Mutating a minibinder against a C2 domain-containing protein

The starting design was a 78-residue minibinder that laid one strand and one helix against its target, a C2 domain-containing protein from Euteleostomi. All structures here, and every gain, loss or lack of change, were estimated by computation rather than measured.

Target sequence: MAAASVSRPGGAQTTEKSQLILKVVSAKPQSPKLPNRPSRLSSFVEVTADGLSSETKKTGKRSGHLELQWNEDLTLNVTPQSRLDLKLWSCHTLRKELLGSATIDLLDTLRTHHGKMENVQLSLVLQTENKGSVVVGGELNVCLDGMAVDLGTLPNGSAAADSESRLLPHTRTHSQC

Starting binder sequence: EKIKEIENYRLIISGNNLAFYKKENGEFKLVSPMISFSFFPFSISEKKAEEMLEELIKAYKNKESRLEVMKKIVKILQ

This is the structural model for those sequences.
Amino acid sequence: MAAASVSRPGGAQTTEKSQLILKVVSAKPQSPKLPNRPSRLSSFVEVTADGLSSETKKTGKRSGHLELQWNEDLTLNVTPQSRLDLKLWSCHTLRKELLGSATIDLLDTLRTHHGKMENVQLSLVLQTENKGSVVVGGELNVCLDGMAVDLGTLPNGSAAADSESRLLPHTRTHSQC
Amino acid sequence: EKIKEIENYRLIISGNNLAFYKKENGEFKLVSPMISFSFFPFSISEKKAEEMLEELIKAYKNKESRLEVMKKIVKILQ
Repeated sequence: MAAASVSRPGGAQTTEKSQLILKVVSAKPQSPKLPNRPSRLSSFVEVTADGLSSETKKTGKRSGHLELQWNEDLTLNVTPQSRLDLKLWSCHTLRKELLGSATIDLLDTLRTHHGKMENVQLSLVLQTENKGSVVVGGELNVCLDGMAVDLGTLPNGSAAADSESRLLPHTRTHSQC
Repeated sequence: EKIKEIENYRLIISGNNLAFYKKENGEFKLVSPMISFSFFPFSISEKKAEEMLEELIKAYKNKESRLEVMKKIVKILQ
């Protein structure tokens, strides 16, 4: 039974975690580790927040030819400064094979969307290794939702975050993606 | 944040995110979902940012796949 922590606010844990909904939409793998034969892929996505094994979530396994579809929501406990590590695993053998990986820095995404994660679509470049070199291992499409922060309170949002005098006519279109 | 424009096209580079826009009916509209990278060079030169925009425009006009675009951009970043 986890009791509520009575830690002093002036300590190390001043940032409260909140829930982020990460929808794992689809992937198009293109890894050199895949066999050349045209076969169905059986794959899942694993997401870890801030390197914590306790904040690791997985999609179900899906099969597909050249594209995999999950459309599955994963709920993660994060802060605005959290980093997500995403891994695409193949299960076509007795053991799983890492097809590619990507990261999401939530702060960068929040800044691009004025502090709001409301159905934000991203196409992540999956990276993999081929003969010691980093190459594109595919694309992983995700959607981020359920988070809002005041950019003026973030560490990298000093004087620029308080500048309301900047005019951005483009924001009047209300394009979310 | 770095912004490049050529004709009716705009590229915004913010952190690890690339947002590519095309101007239609007087407004810049996002062409596709933002492309997000696993690694990010500490800084991207003005020349490389312009090269990325040129490749994005070419890819859009030639209807290249998202994966082909990603490969070209990664090559520029390396």

The binder's fifth strand paired with a target strand, through backbone hydrogen bonds from Met34 to target Ser123 and from Ser36 to target Ser123 and Val125. The Met34 side chain rested against target Thr112, His113 and Leu122. In the following loop, Ser38 hydrogen-bonded to target Thr103 and Phe39 lay against target Gln127. Along the binder's second helix, Arg66 and Lys71 hydrogen-bonded to target Ser123 and Gln30 respectively, while Leu67, Met70 and Val74 covered a surface that included target Val125, Val136, Gly138 and Glu139.

Each trial mutated the working design, meaning the best binder up to that point.

Trial 1. Glu27Lys/Met34Arg/Met70Ala ranked far worse than the starting design. Arg34 kept the backbone pairing but lost methionine's contacts with target Thr112, His113 and Leu122. Ala70 still reached target Val125, but no longer Ser123 or Glu139. Position 27 had no stable contact in either form, so the loss of two flexible, nonpolar side chains was the likely cause, though their shares could not be separated.

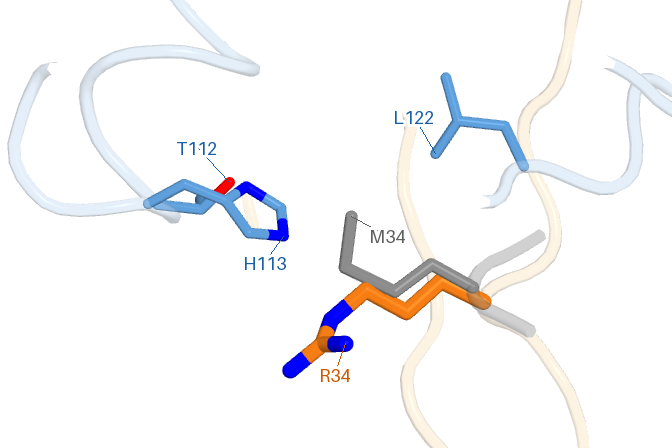
Met34Arg beside target Thr112, His113 and Leu122, with the old side chain gray, the new one orange and target residues blue. Each close-up shows one of several predicted models, with close polar atoms joined by dashes; the discussion ignores those that don't recur across predictions.

Trial 2. With Ile35Gln/Leu67Tyr, the modelled interface deteriorated sharply. Tyr67 stayed against target Gln30 but exchanged Gly138 and Glu139 for Val136, and binder Lys71 lost its hydrogen bond to target Gln30. Binder Met70 also traded target Ser123 for Val136. The larger ring may have disturbed the seating of the helix. Gln35, like the isoleucine, only grazed the target, but it removed a branched side chain well suited to a strand.

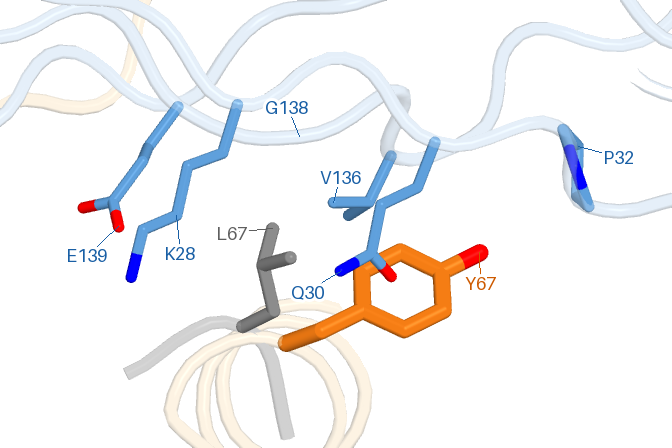
Leu67Tyr among target Gln30, Val136, Gly138 and Glu139.

Trial 3. Ser36Asn/Arg66Lys was predicted to be harmless, ranking about level with the working design, and was not carried forward. Asn36 preserved the strand pairing and added contact with target Leu124. Lys66 gave up target Glu139 but retained the hydrogen bond to Ser123. Keeping the same hydrogen bonds plausibly explained why so little changed.

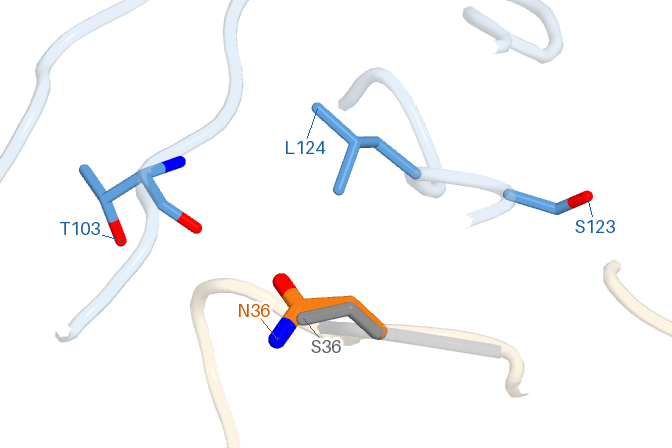
Ser36Asn with target Thr103, Ser123 and Leu124.

Trial 4. The Tyr21Trp/Lys71Arg variant was predicted to bind worse. Arg71 maintained the hydrogen bond to target Gln30 and the contact with Val136, and neither aromatic residue at position 21 engaged the target consistently. The contacts did not explain the decline.

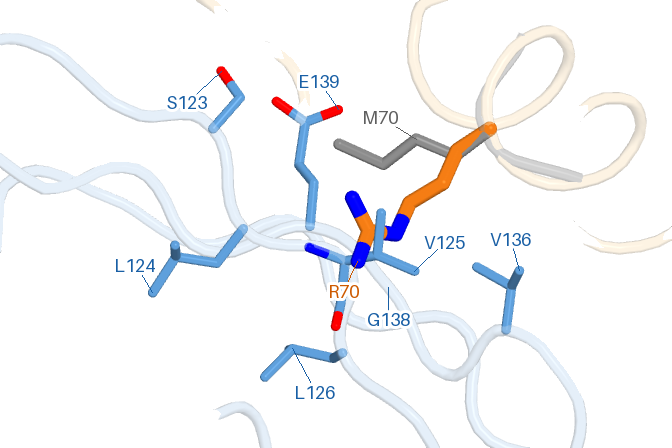

Met70Arg is shown with target Ser123, Val125, Val136 and Glu139.Tyr21Trp/Lys71Arg was in fact the fifth trial in order. The fourth, Asn17Asp/Phe39Leu/Met70Arg, ranked far worse and yielded no reliable placement on the target. Asp17 would have put a negative charge near target Asp108, Leu39 removed the ring that had met target Gln127, and Arg70 would have brought a charge against target Val125. Any of these could have contributed.

Trial 5. The plain decline with Tyr21Trp/Lys71Arg, despite its preserved contacts, left the starting sequence as the working design.

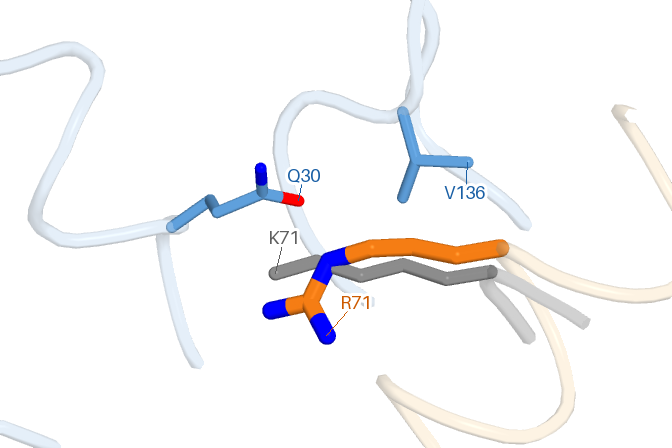
Lys71Arg with target Gln30 and Val136.

Trial 6. Pro33Leu/Phe37Glu was predicted to be very harmful. The binder shifted, with Leu33 leaving target Gln121 for His113 and Leu122, while binder Met34 lost its side-chain contacts there. Glu37 abandoned target Val125 for a salt bridge to Arg83 and a hydrogen bond to Thr103. Leucine has the backbone NH that proline lacks, which may have encouraged the altered strand pairing. The new contacts evidently did not make up for the old.

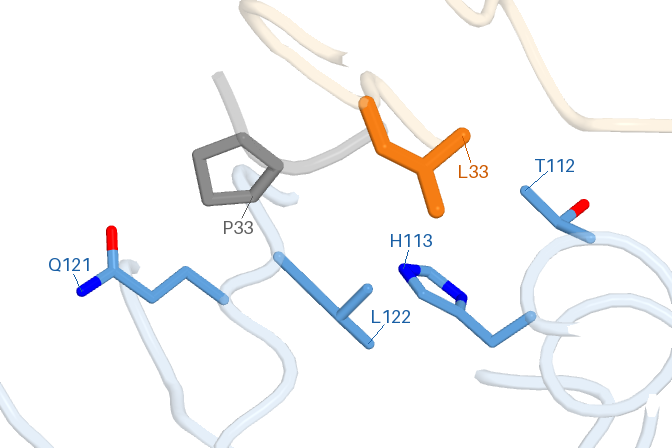
Pro33Leu near target His113, Gln121 and Leu122, with the old binder laid onto the new pose.

Trial 7. Phe28Val/Phe37Leu/Leu67Phe ranked worse. Leu37 still met target Val125, and Val28 only brushed target Leu168 and Pro169. Phe67 exchanged target Glu139 for Val136, and binder Lys71 again lost its hydrogen bond to target Gln30. The resemblance to tyrosine suggested that aromatic rings fitted position 67 less well than leucine.

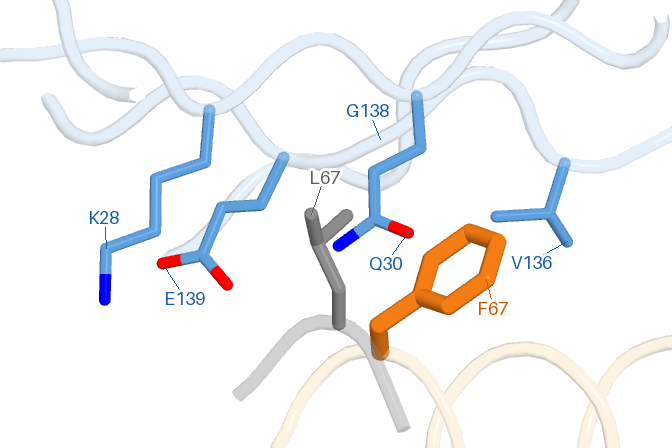
Leu67Phe among target Gln30, Val136, Gly138 and Glu139.

Trial 8. Asn16Asp/Glu27Trp/Arg66His was predicted to bind much worse. Where Asn16 had skimmed target Asp108, Asp16 set one negative charge beside another. His66 kept the hydrogen bond to target Ser123 and lost Glu139, much as the tolerated lysine had, and Trp27 found no lasting partner. Repulsion at position 16 was thus the likeliest explanation.

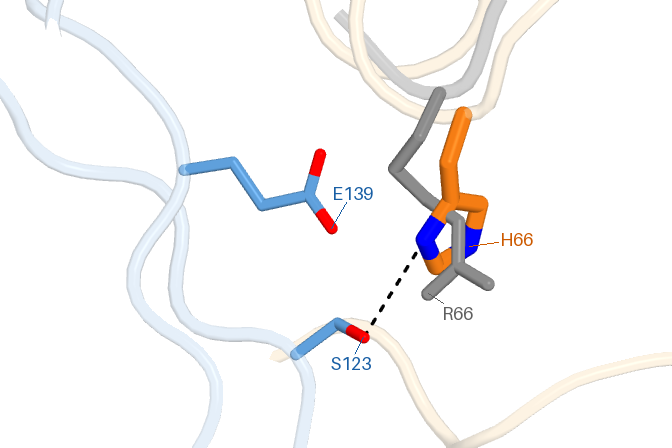
Arg66His with target Ser123 and Glu139.

Trial 9. With Asn17Lys/Phe39Asn/Ser65Asp, the modelled interface improved, and all three mutations entered the working design. Lys17 turned a marginal contact into a salt bridge with target Asp108, a hydrogen bond to Thr109 and packing against Leu122. Asn39 hydrogen-bonded to target Gln127, against which phenylalanine had simply rested. Asp65 formed a salt bridge with target Lys28, where serine had no regular partner. Each supplied a complementary polar group, so none could be credited alone.

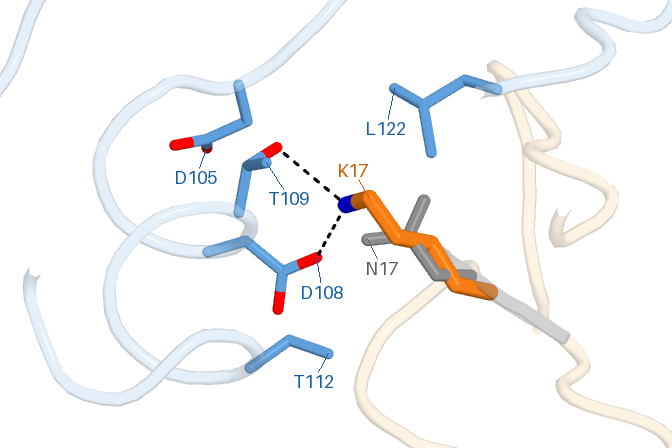
Asn17Lys near target Asp108, Thr109 and Leu122.

Trial 10. Ser38Tyr/Val74Pro ranked far worse than the new working design. Tyr38 spread over target Val125, Leu126, Gln127 and Val134 but forfeited serine's hydrogen bond to the Thr103 backbone, and binder Asn39 lost its bond to target Gln127. Pro74 lost contact with target Val136 and, as a poor helix former, may also have distorted the binder.

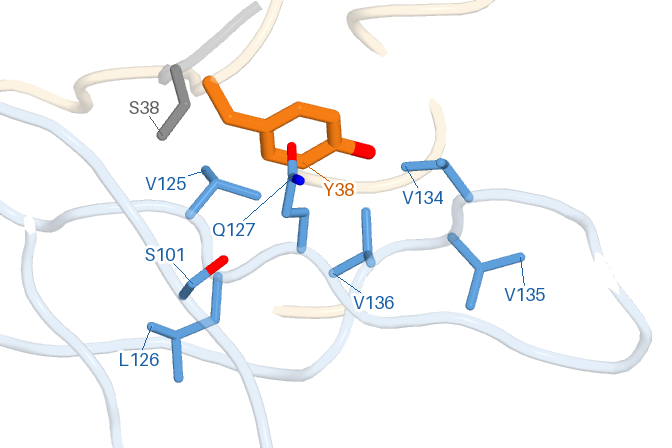
Ser38Tyr with target Val125, Leu126, Gln127 and Val134.

Trial 11. Lys17Glu/Ser38Gly/Asn39Lys was predicted to be harmful. Glu17 still hydrogen-bonded to target Thr109, but its reversed charge ended the salt bridge with Asp108. Gly38 had no hydroxyl for target Thr103, and Lys39 touched target Gln127 without a hydrogen bond. The binder shifted and brought its Phe40 onto the target, apparently too little to offset these polar losses.

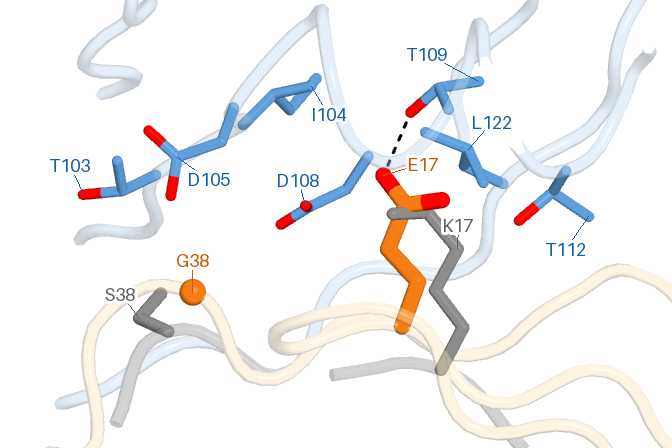
Lys17Glu and Ser38Gly with target Thr103, Asp108 and Thr109.

Trial 12. Leu30Met/Ser38Lys/Lys71Arg made the modelled interface deteriorate greatly. Lys38 hydrogen-bonded to target Ser101 instead of the Thr103 backbone, Met30 lost leucine's contact with target Pro169, and Arg71 kept lysine's partners. Tyrosine, glycine and lysine at position 38 had all removed the same hydrogen bond, suggesting that serine mattered, although none was tested alone.

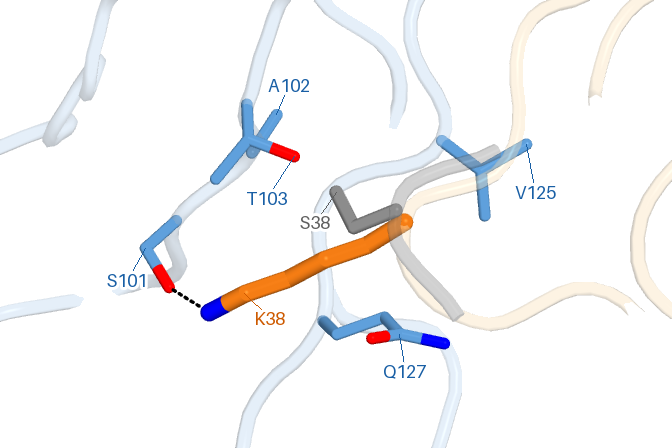
Ser38Lys with target Ser101, Ala102, Thr103 and Gln127.

Trial 13. Glu1Tyr/Gly15Asn/Ile35Gln was predicted to bind far worse. The binder adopted a different pose, in which Gln35 hydrogen-bonded to the backbone of target Val125. Tyr1 lacked glutamate's salt bridge to target Arg166, and Asn15 lost glycine's faint contact with target Asp108. Gln35 had now appeared in two much poorer variants, but the rearrangement obscured individual effects.

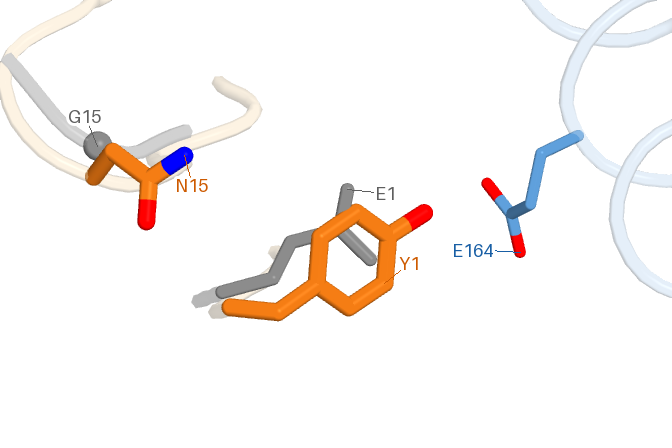
Glu1Tyr and Gly15Asn with target Glu164, the old binder laid onto the new pose.

Trial 14. Glu1Met/Phe28Tyr/Ser36Phe ranked much worse. Phe36 kept the strand pairing and lay against target Leu122 and Leu124, while binder Lys17 moved from target Thr109 to Thr112. The ring may have crowded that lysine, whereas the smaller asparagine had been tolerated in the starting design. Met1 also lost the salt bridge to target Arg166, and Tyr28 made no persistent contact.

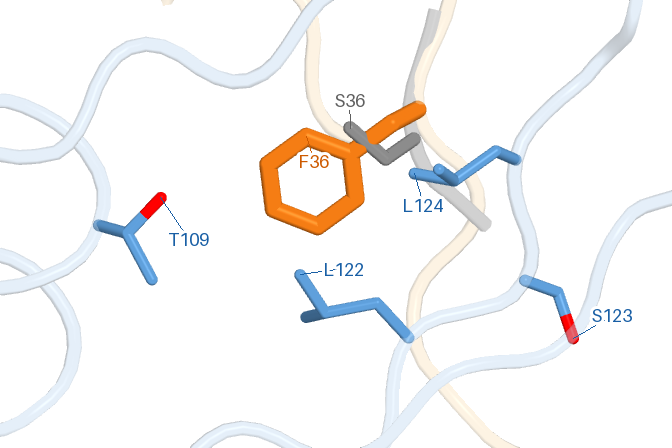
Ser36Phe with target Thr109, Leu122, Ser123 and Leu124.

Trial 15. Asn16Arg/Arg66Asn was predicted to be helpful, and both mutations were carried forward. Arg16 formed salt bridges with target Asp105 and Asp108, despite lying near the like-charged target Arg83. Asn66 gave up the hydrogen bond to target Ser123 for one to Glu139. Together with the result for Asp16, this suggested that the acidic patch favored positive charge, though Asn66 may have shared in the gain.

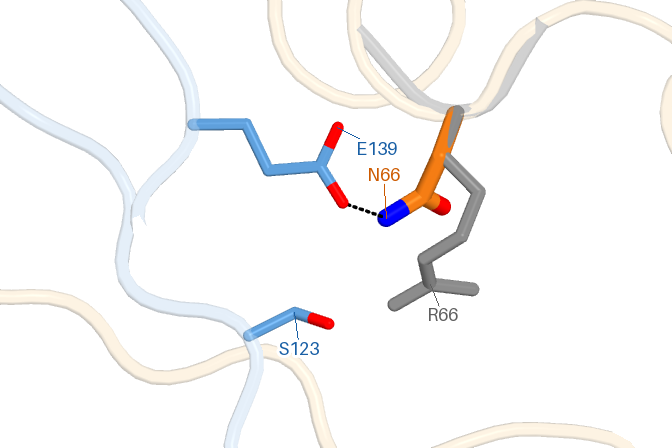
Arg66Asn with target Ser123 and Glu139.

Trial 16. Asn39Lys/Glu64Ile/Asn66Arg ranked far worse and was dropped. No dependable pose emerged, so its contacts could not be read. The mutations had removed the asparagines that bonded to target Gln127 and Glu139, a possible cause, while Glu64 had made no consistent contact.

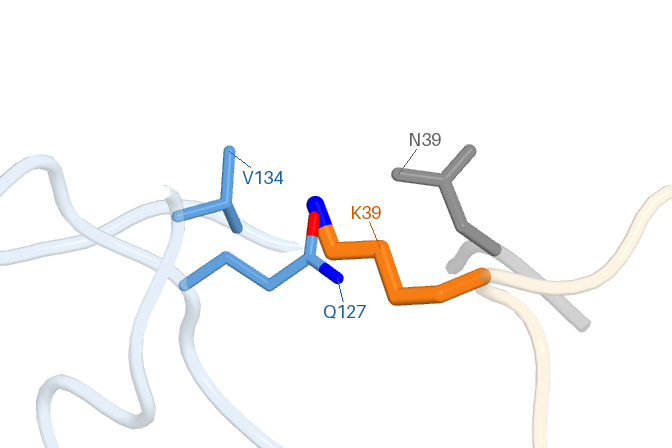
Asn39Lys near target Gln127 and Val134, with the variant laid onto the earlier design's pose.

The best design came from trial 15 and carried Asn16Arg/Asn17Lys/Phe39Asn/Ser65Asp/Arg66Asn. It ranked better than the start, and its interface was predicted with confidence. In that model Arg16 held the salt bridge to target Asp108, while Lys17 retained target Thr109 and Leu122.

Final binder sequence: EKIKEIENYRLIISGRKLAFYKKENGEFKLVSPMISFSNFPFSISEKKAEEMLEELIKAYKNKEDNLEVMKKIVKILQ

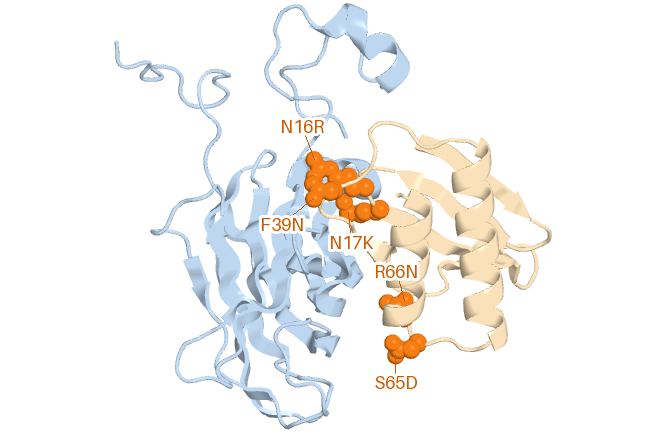
The final complex, with the target pale blue, the binder pale orange and side chains that differ from the start as orange spheres.

The predictions favored a binder that paired its backbone at positions 34 and 36 with target Ser123 and Val125, supported by nonpolar packing from binder Pro33, Met34, Phe37, Leu67, Met70 and Val74. Around this core they favored positive side chains at 16 and 17 near target Asp105 and Asp108, and a negative one at 65 facing target Lys28. Small polar residues suited 38, 39 and 66, facing target Thr103, Gln127 and Glu139 respectively. They weighed against acids at 16 or 17, aromatic rings at 36 or 67, proline at 74, and replacing binder Glu1, Pro33, Ile35, Ser38 or either interface methionine. Because every trial combined mutations, these preferences remained inferences.